Client: My target is a PIN domain-containing protein from Algoriphagus: MVSSFFLDSDVILDFLLDRNPFNFSADEIFEKGYNRNIQIFFSSLTVANIHYLLRKQYGNDGALNKIAELLSFCQILPVTEKEIFDAIKSGFSDFEYAIQYFTAIQNSDIKGIITRNLSDYKKSKIPVFSPESFLSTFK

The starting nanobody is: QLQLVESGGGLVQAGGSLRLSCTASGSSKSMGWFRQGPGKEREFVAVIDLINGKTYYVDSVKGRFTISRDNAKNTLYLQMNSLKSEDTAVYYCAARVPGPRLYRAYWGKGTRVTVSS

How does it sit?

Consultant: With each chain numbered sequentially, binder F34, V47, A94, R96 and W107 surround target F24. Binder K29, R42 and R96 form salt bridges in the target's acidic patch of D18, D27 and E28. Structures and changes in binding are all predictions here, not measurements.

Client: R to F at position 101: good idea or bad idea for binding?

Consultant: Good idea; predicted affinity rises sharply. Arginine rests against target Y34, whereas phenylalanine nestles among target F15, L16, E69, L70 and F73. That largely hydrophobic patch probably suits a nonpolar ring. This design becomes the template, the base for further mutations.

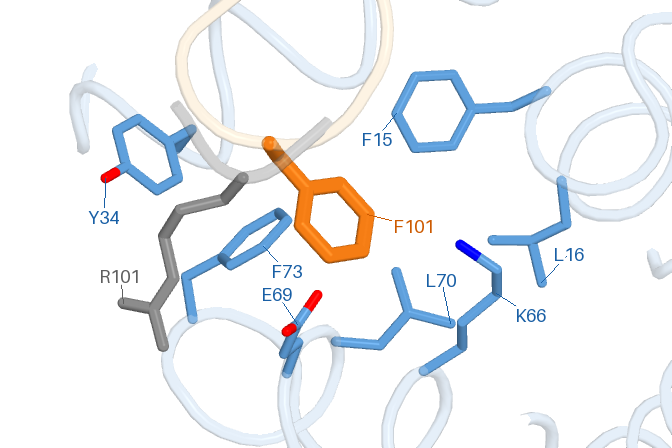
R to F at position 101 near target F15, Y34 and F73, with the old side chain gray, the new orange and target residues blue. Throughout, dashed lines are the polar contacts of just the one model drawn; some don't hold up in repeat predictions, and the text doesn't count them.

Client: Can a design with S to W at position 30, V to L at position 47 and R to W at position 96 out-bind the template?

Consultant: No, it is predicted to fall far short. All three original residues lie near target F24, so added bulk may crowd it, but no reliable pose emerges to show the cause.

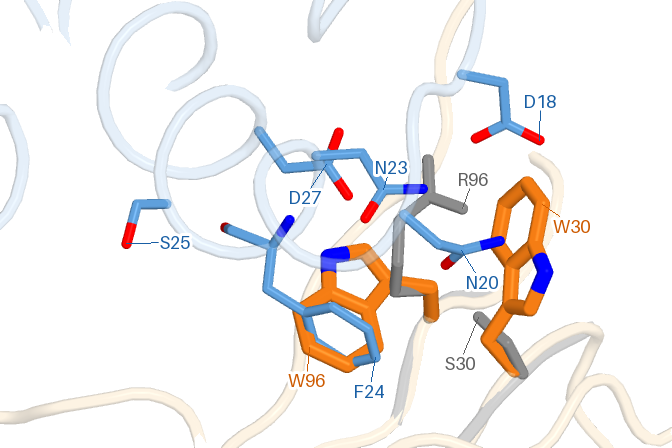
Tryptophans at positions 30 and 96, laid onto the template's pose near target D18, F24 and D27.

Client: Would Y to V at position 103 be a step backward?

Consultant: Yes, modelled binding worsens greatly. Tyrosine only grazes target F15, D18 and D27. Valine settles against D27, but binder F101 loses target F15 and L70, so tyrosine may help support the loop.

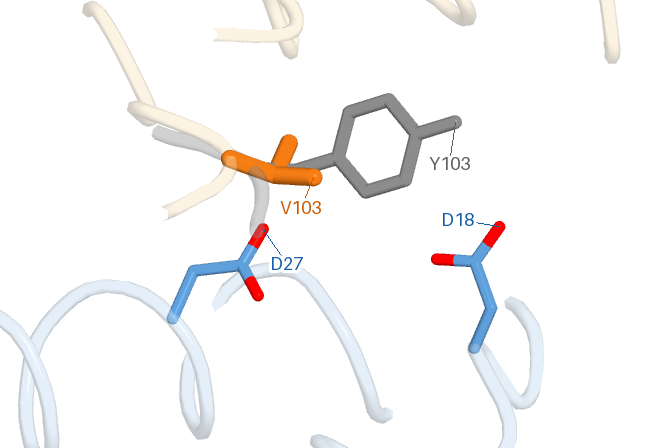
Y to V at position 103, beside target D18 and D27.

Client: What is the expected outcome of R to Y at position 104?

Consultant: Likely much weaker binding. Both residues lean on target E31, but only arginine forms a salt bridge, suggesting that positive charge matters here.

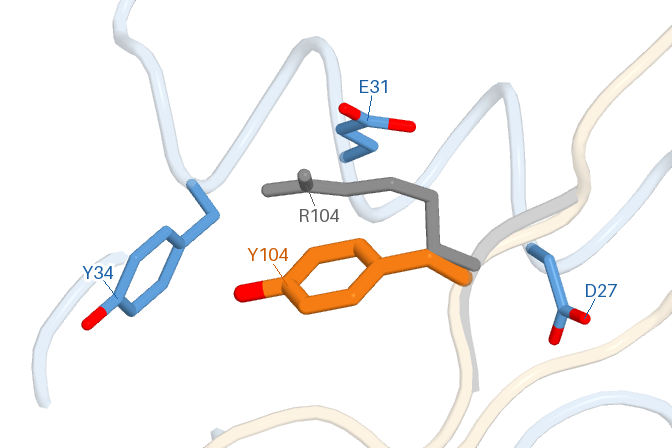
R to Y at position 104, with target D27, E31 and Y34.

Client: Is binding enhanced by I to S at position 51, F to R at position 101 and R to K at position 104?

Consultant: No, predicted binding is diminished. Position 51 has no stable contact either way, and lysine keeps the bridge to target E31. Binder R101 trades the hydrophobic patch for a bridge to target E69, a plausible cause, though not isolated here.

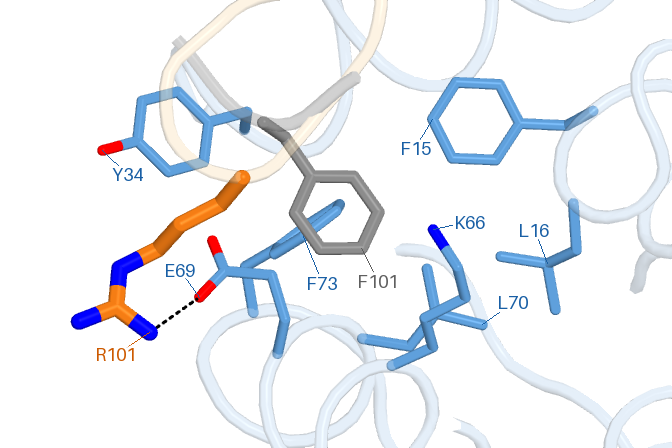
F to R at position 101, with target F15, E69 and F73.

Client: F to Y at position 101: good idea or bad?

Consultant: Bad idea; computed binding drops. The ring leaves the hydrophobic patch for target Y34, perhaps because the added hydroxyl is hard to bury.

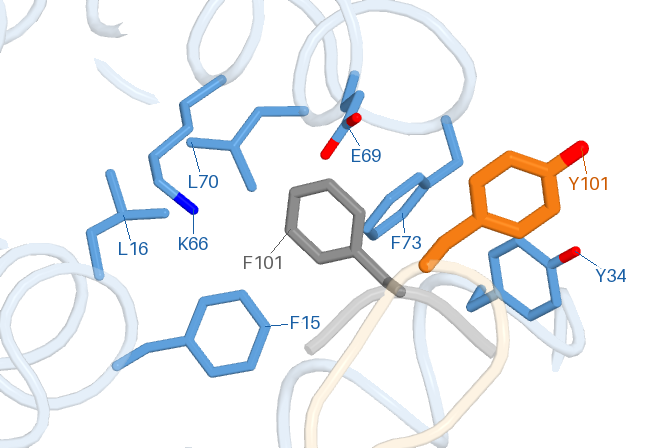
F to Y at position 101, with target L16, Y34 and L70.

Client: Can G to I at position 99, Y to V at position 103 and A to V at position 105 together beat the template?

Consultant: Yes, they are predicted to. Binder V105 presses against target F24, D27 and E28, which alanine only brushes. Binder V103 meets target D27, while position 99 still has no stable contact. Since V103 hurts alone, its companions apparently compensate, though neither can take individual credit. All three enter the template, where binder F101 now lies against target Y34 and E69.

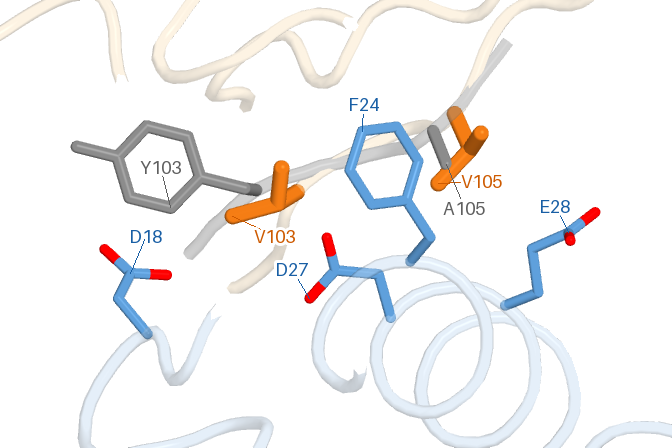
A to V at position 105 and Y to V at position 103, near target F24, D27 and E28.

Client: Would R to Q at position 96 set the binder back?

Consultant: No, the prediction is more like standing still. Arginine's salt bridges to target D18 and D27 give way to hydrogen bonds with target N23 and D27, and contact with target F24 persists. Binder R42 gains bridges to target E28 and E132, possibly offsetting the loss. The template keeps arginine.

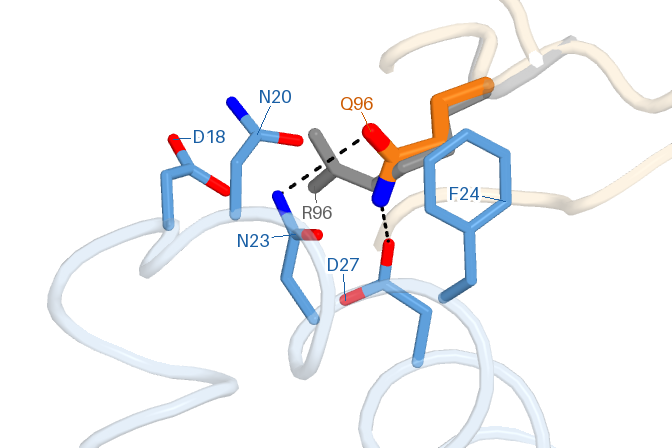
R to Q at position 96, with target D18, N23 and D27.

Client: What should I expect from F to R at position 101, L to D at position 102 and R to Y at position 104?

Consultant: Expect severely impaired binding. Position 101 loses target Y34 and scarcely reaches E69, and position 104 loses its salt bridge. Leucine's packing against target F15, F30, E31 and Y34 shrinks to a glancing contact with E31, which may repel aspartate. Any of these could contribute.

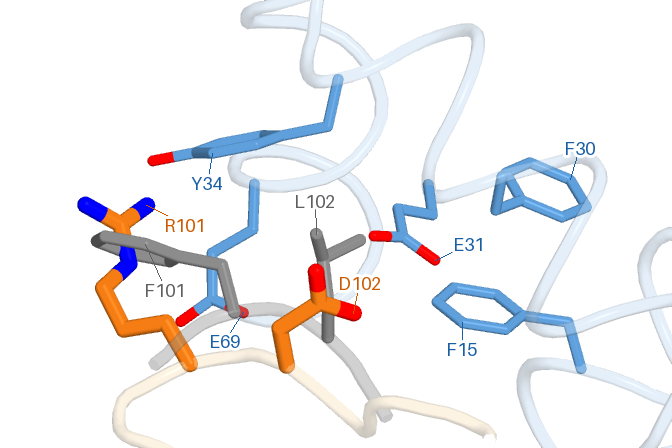
L to D at position 102 and F to R at position 101, near target E31, Y34 and E69.

Client: Does F to H at position 101 enhance binding?

Consultant: No, predicted binding is essentially unaltered. Histidine keeps the contact with target Y34 and hydrogen-bonds to target E69, which phenylalanine simply lies against. Either ring seems adequate in this pose, and the template keeps phenylalanine.

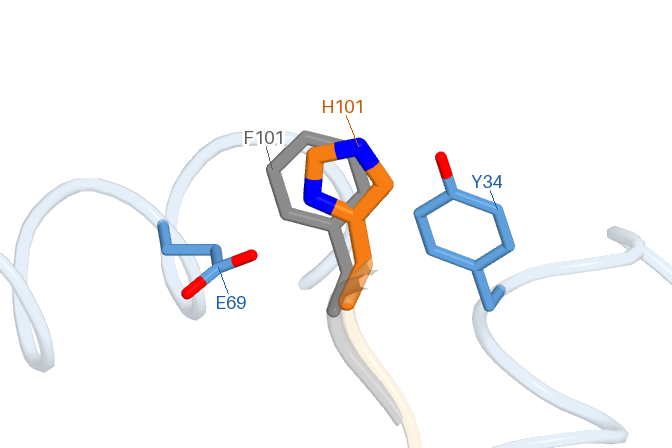
F to H at position 101, beside target Y34 and E69.

Client: Is R to K at position 96 a good idea or a bad one?

Consultant: A bad one; modelled affinity falls. Lysine preserves the bridges to target D18 and D27, so charge alone seems insufficient. Binder S30 and D49 lose hydrogen bonds to target N20, but that also happens with glutamine, so the contacts don't fully explain this.

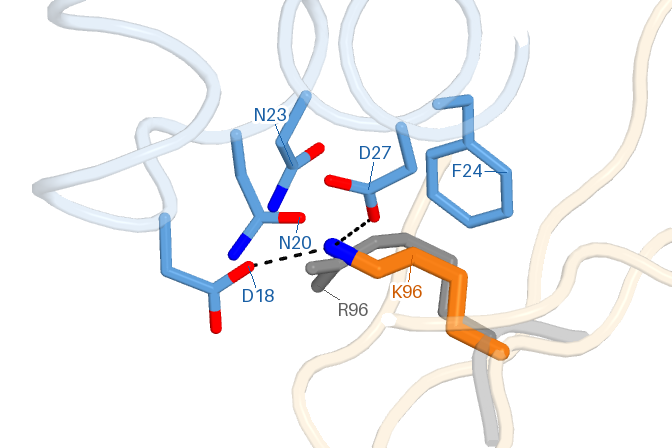
R to K at position 96, with target D18, N20 and D27.

Client: Can V to P at position 103 out-bind the template?

Consultant: No, it falls far short in the prediction. Both residues touch target D27, but binder S30 loses its bond to target N20, and binder F101 moves from target Y34 to the hydrophobic patch. Proline may constrain the backbone unfavorably.

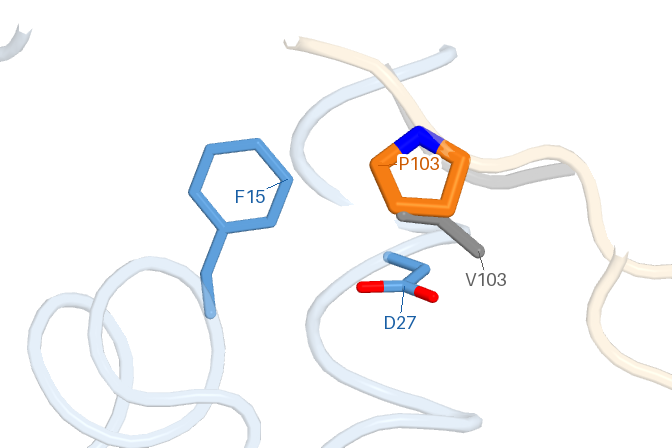
V to P at position 103, near target F15 and D27.

Client: Would G to P at position 32, R to S at position 96 and F to Y at position 101 be a step backward?

Consultant: Yes, computed binding worsens. Proline meets target F24 more fully than glycine, but serine replaces arginine's salt bridges with a hydrogen bond to target D27. Position 101 loses target Y34, and binder V47 lets go of target N20 and F24. The blame can't be apportioned.

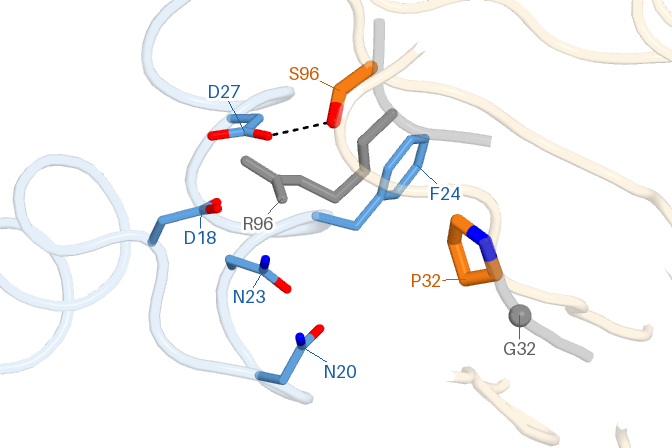
R to S at position 96 and G to P at position 32, near target D18, F24 and D27.

Client: Give me the expected outcome of R to H at position 96.

Consultant: Likely far weaker than the template. Histidine stays against target N23 and F24 and hydrogen-bonds to D27, without the salt bridges. Glutamine manages without them too, so the rigid ring may simply fit poorly.

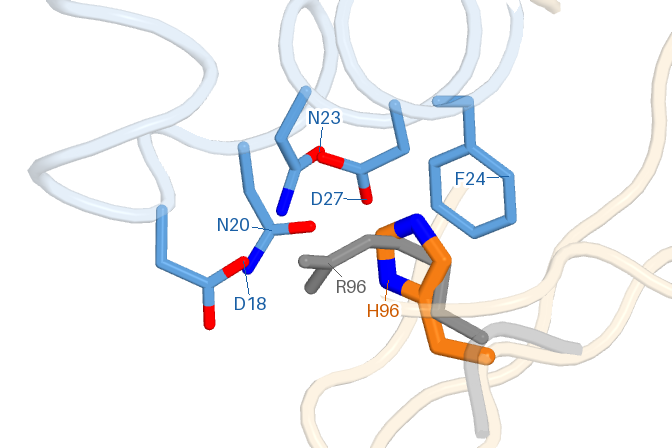
R to H at position 96, with target N23, F24 and D27.

Client: Is binding enhanced by P to G at position 100?

Consultant: Yes, predicted binding is enhanced. Neither residue holds a steady contact, but binder F101 shifts from target Y34 onto F15, L16 and L70. Glycine's flexibility may let the ring get there with less strain. This mutation joins the template.

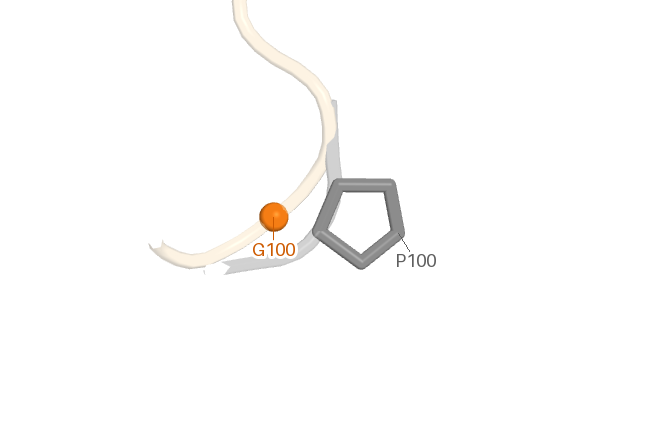
P to G at position 100, with no target residue close enough to draw.

Client: L to V at position 102: good or bad for binding?

Consultant: Neither, really; modelled binding holds steady. The shorter valine keeps target E31 and Y34 but misses F30, a contact that appears dispensable. The template retains leucine.

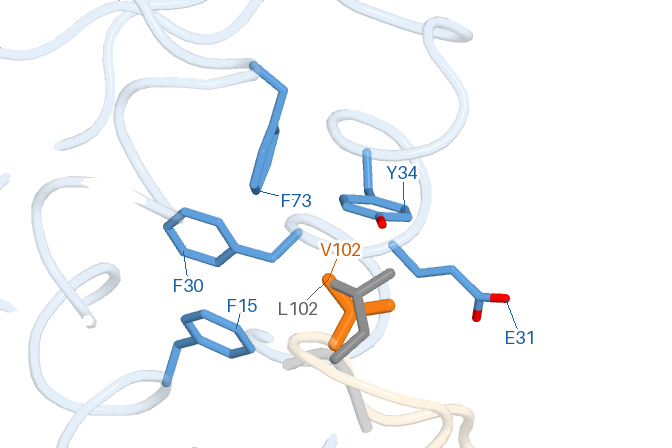
L to V at position 102, near target F30, E31 and Y34.

Client: Can F to N at position 101 beat the template?

Consultant: No, it is expected to fall short. Phenylalanine touches target F15, L16, K66, E69, L70 and F73, while asparagine keeps only E69. It is probably too small and polar to cover the patch.

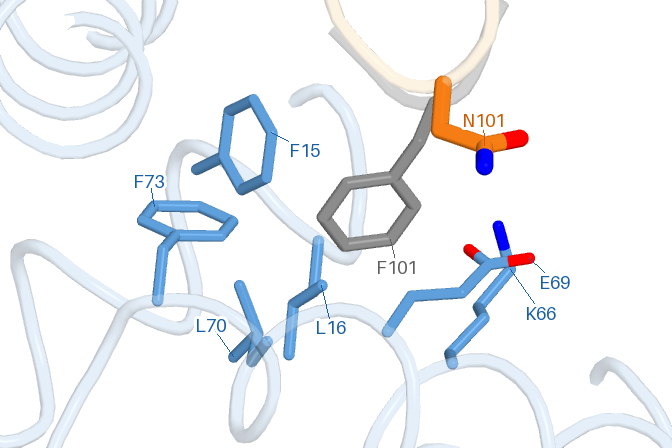
F to N at position 101, with target F15, E69 and F73.

Client: Which design ranks highest overall?

Consultant: The one carrying I99, G100, F101, V103 and V105, which has a confident pose and is predicted to bind far better than the start: QLQLVESGGGLVQAGGSLRLSCTASGSSKSMGWFRQGPGKEREFVAVIDLINGKTYYVDSVKGRFTISRDNAKNTLYLQMNSLKSEDTAVYYCAARVPIGFLVRVYWGKGTRVTVSS

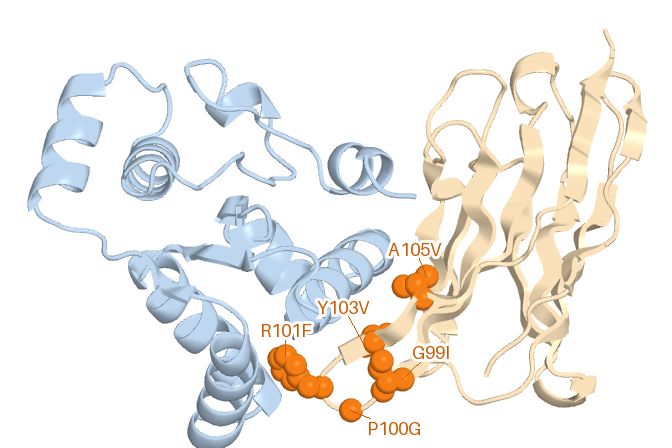
The final complex, with the target pale blue, the binder pale orange and side chains that differ from the start as orange spheres.

Client: So what does this target want from a binder?

Consultant: The predictions favor hydrophobic packing bordered by partners for the target's acids. Binder F34, V47, A94 and V105 enclose target F24. Phenylalanine at position 101 covers the patch around target F15 and L70, apparently helped by glycine at position 100; histidine ties with it in a pose facing target Y34. Leucine or valine suits position 102. Position 104 seems to need a positive charge for target E31, while position 96 favors arginine or glutamine beside target D27.

They disfavor lysine or histidine at position 96; arginine, tyrosine or asparagine at 101; proline at 103; and tyrosine at 104. Valine at position 103 depends on context, faring badly alone but well alongside I99 and V105, so judge that loop as a whole.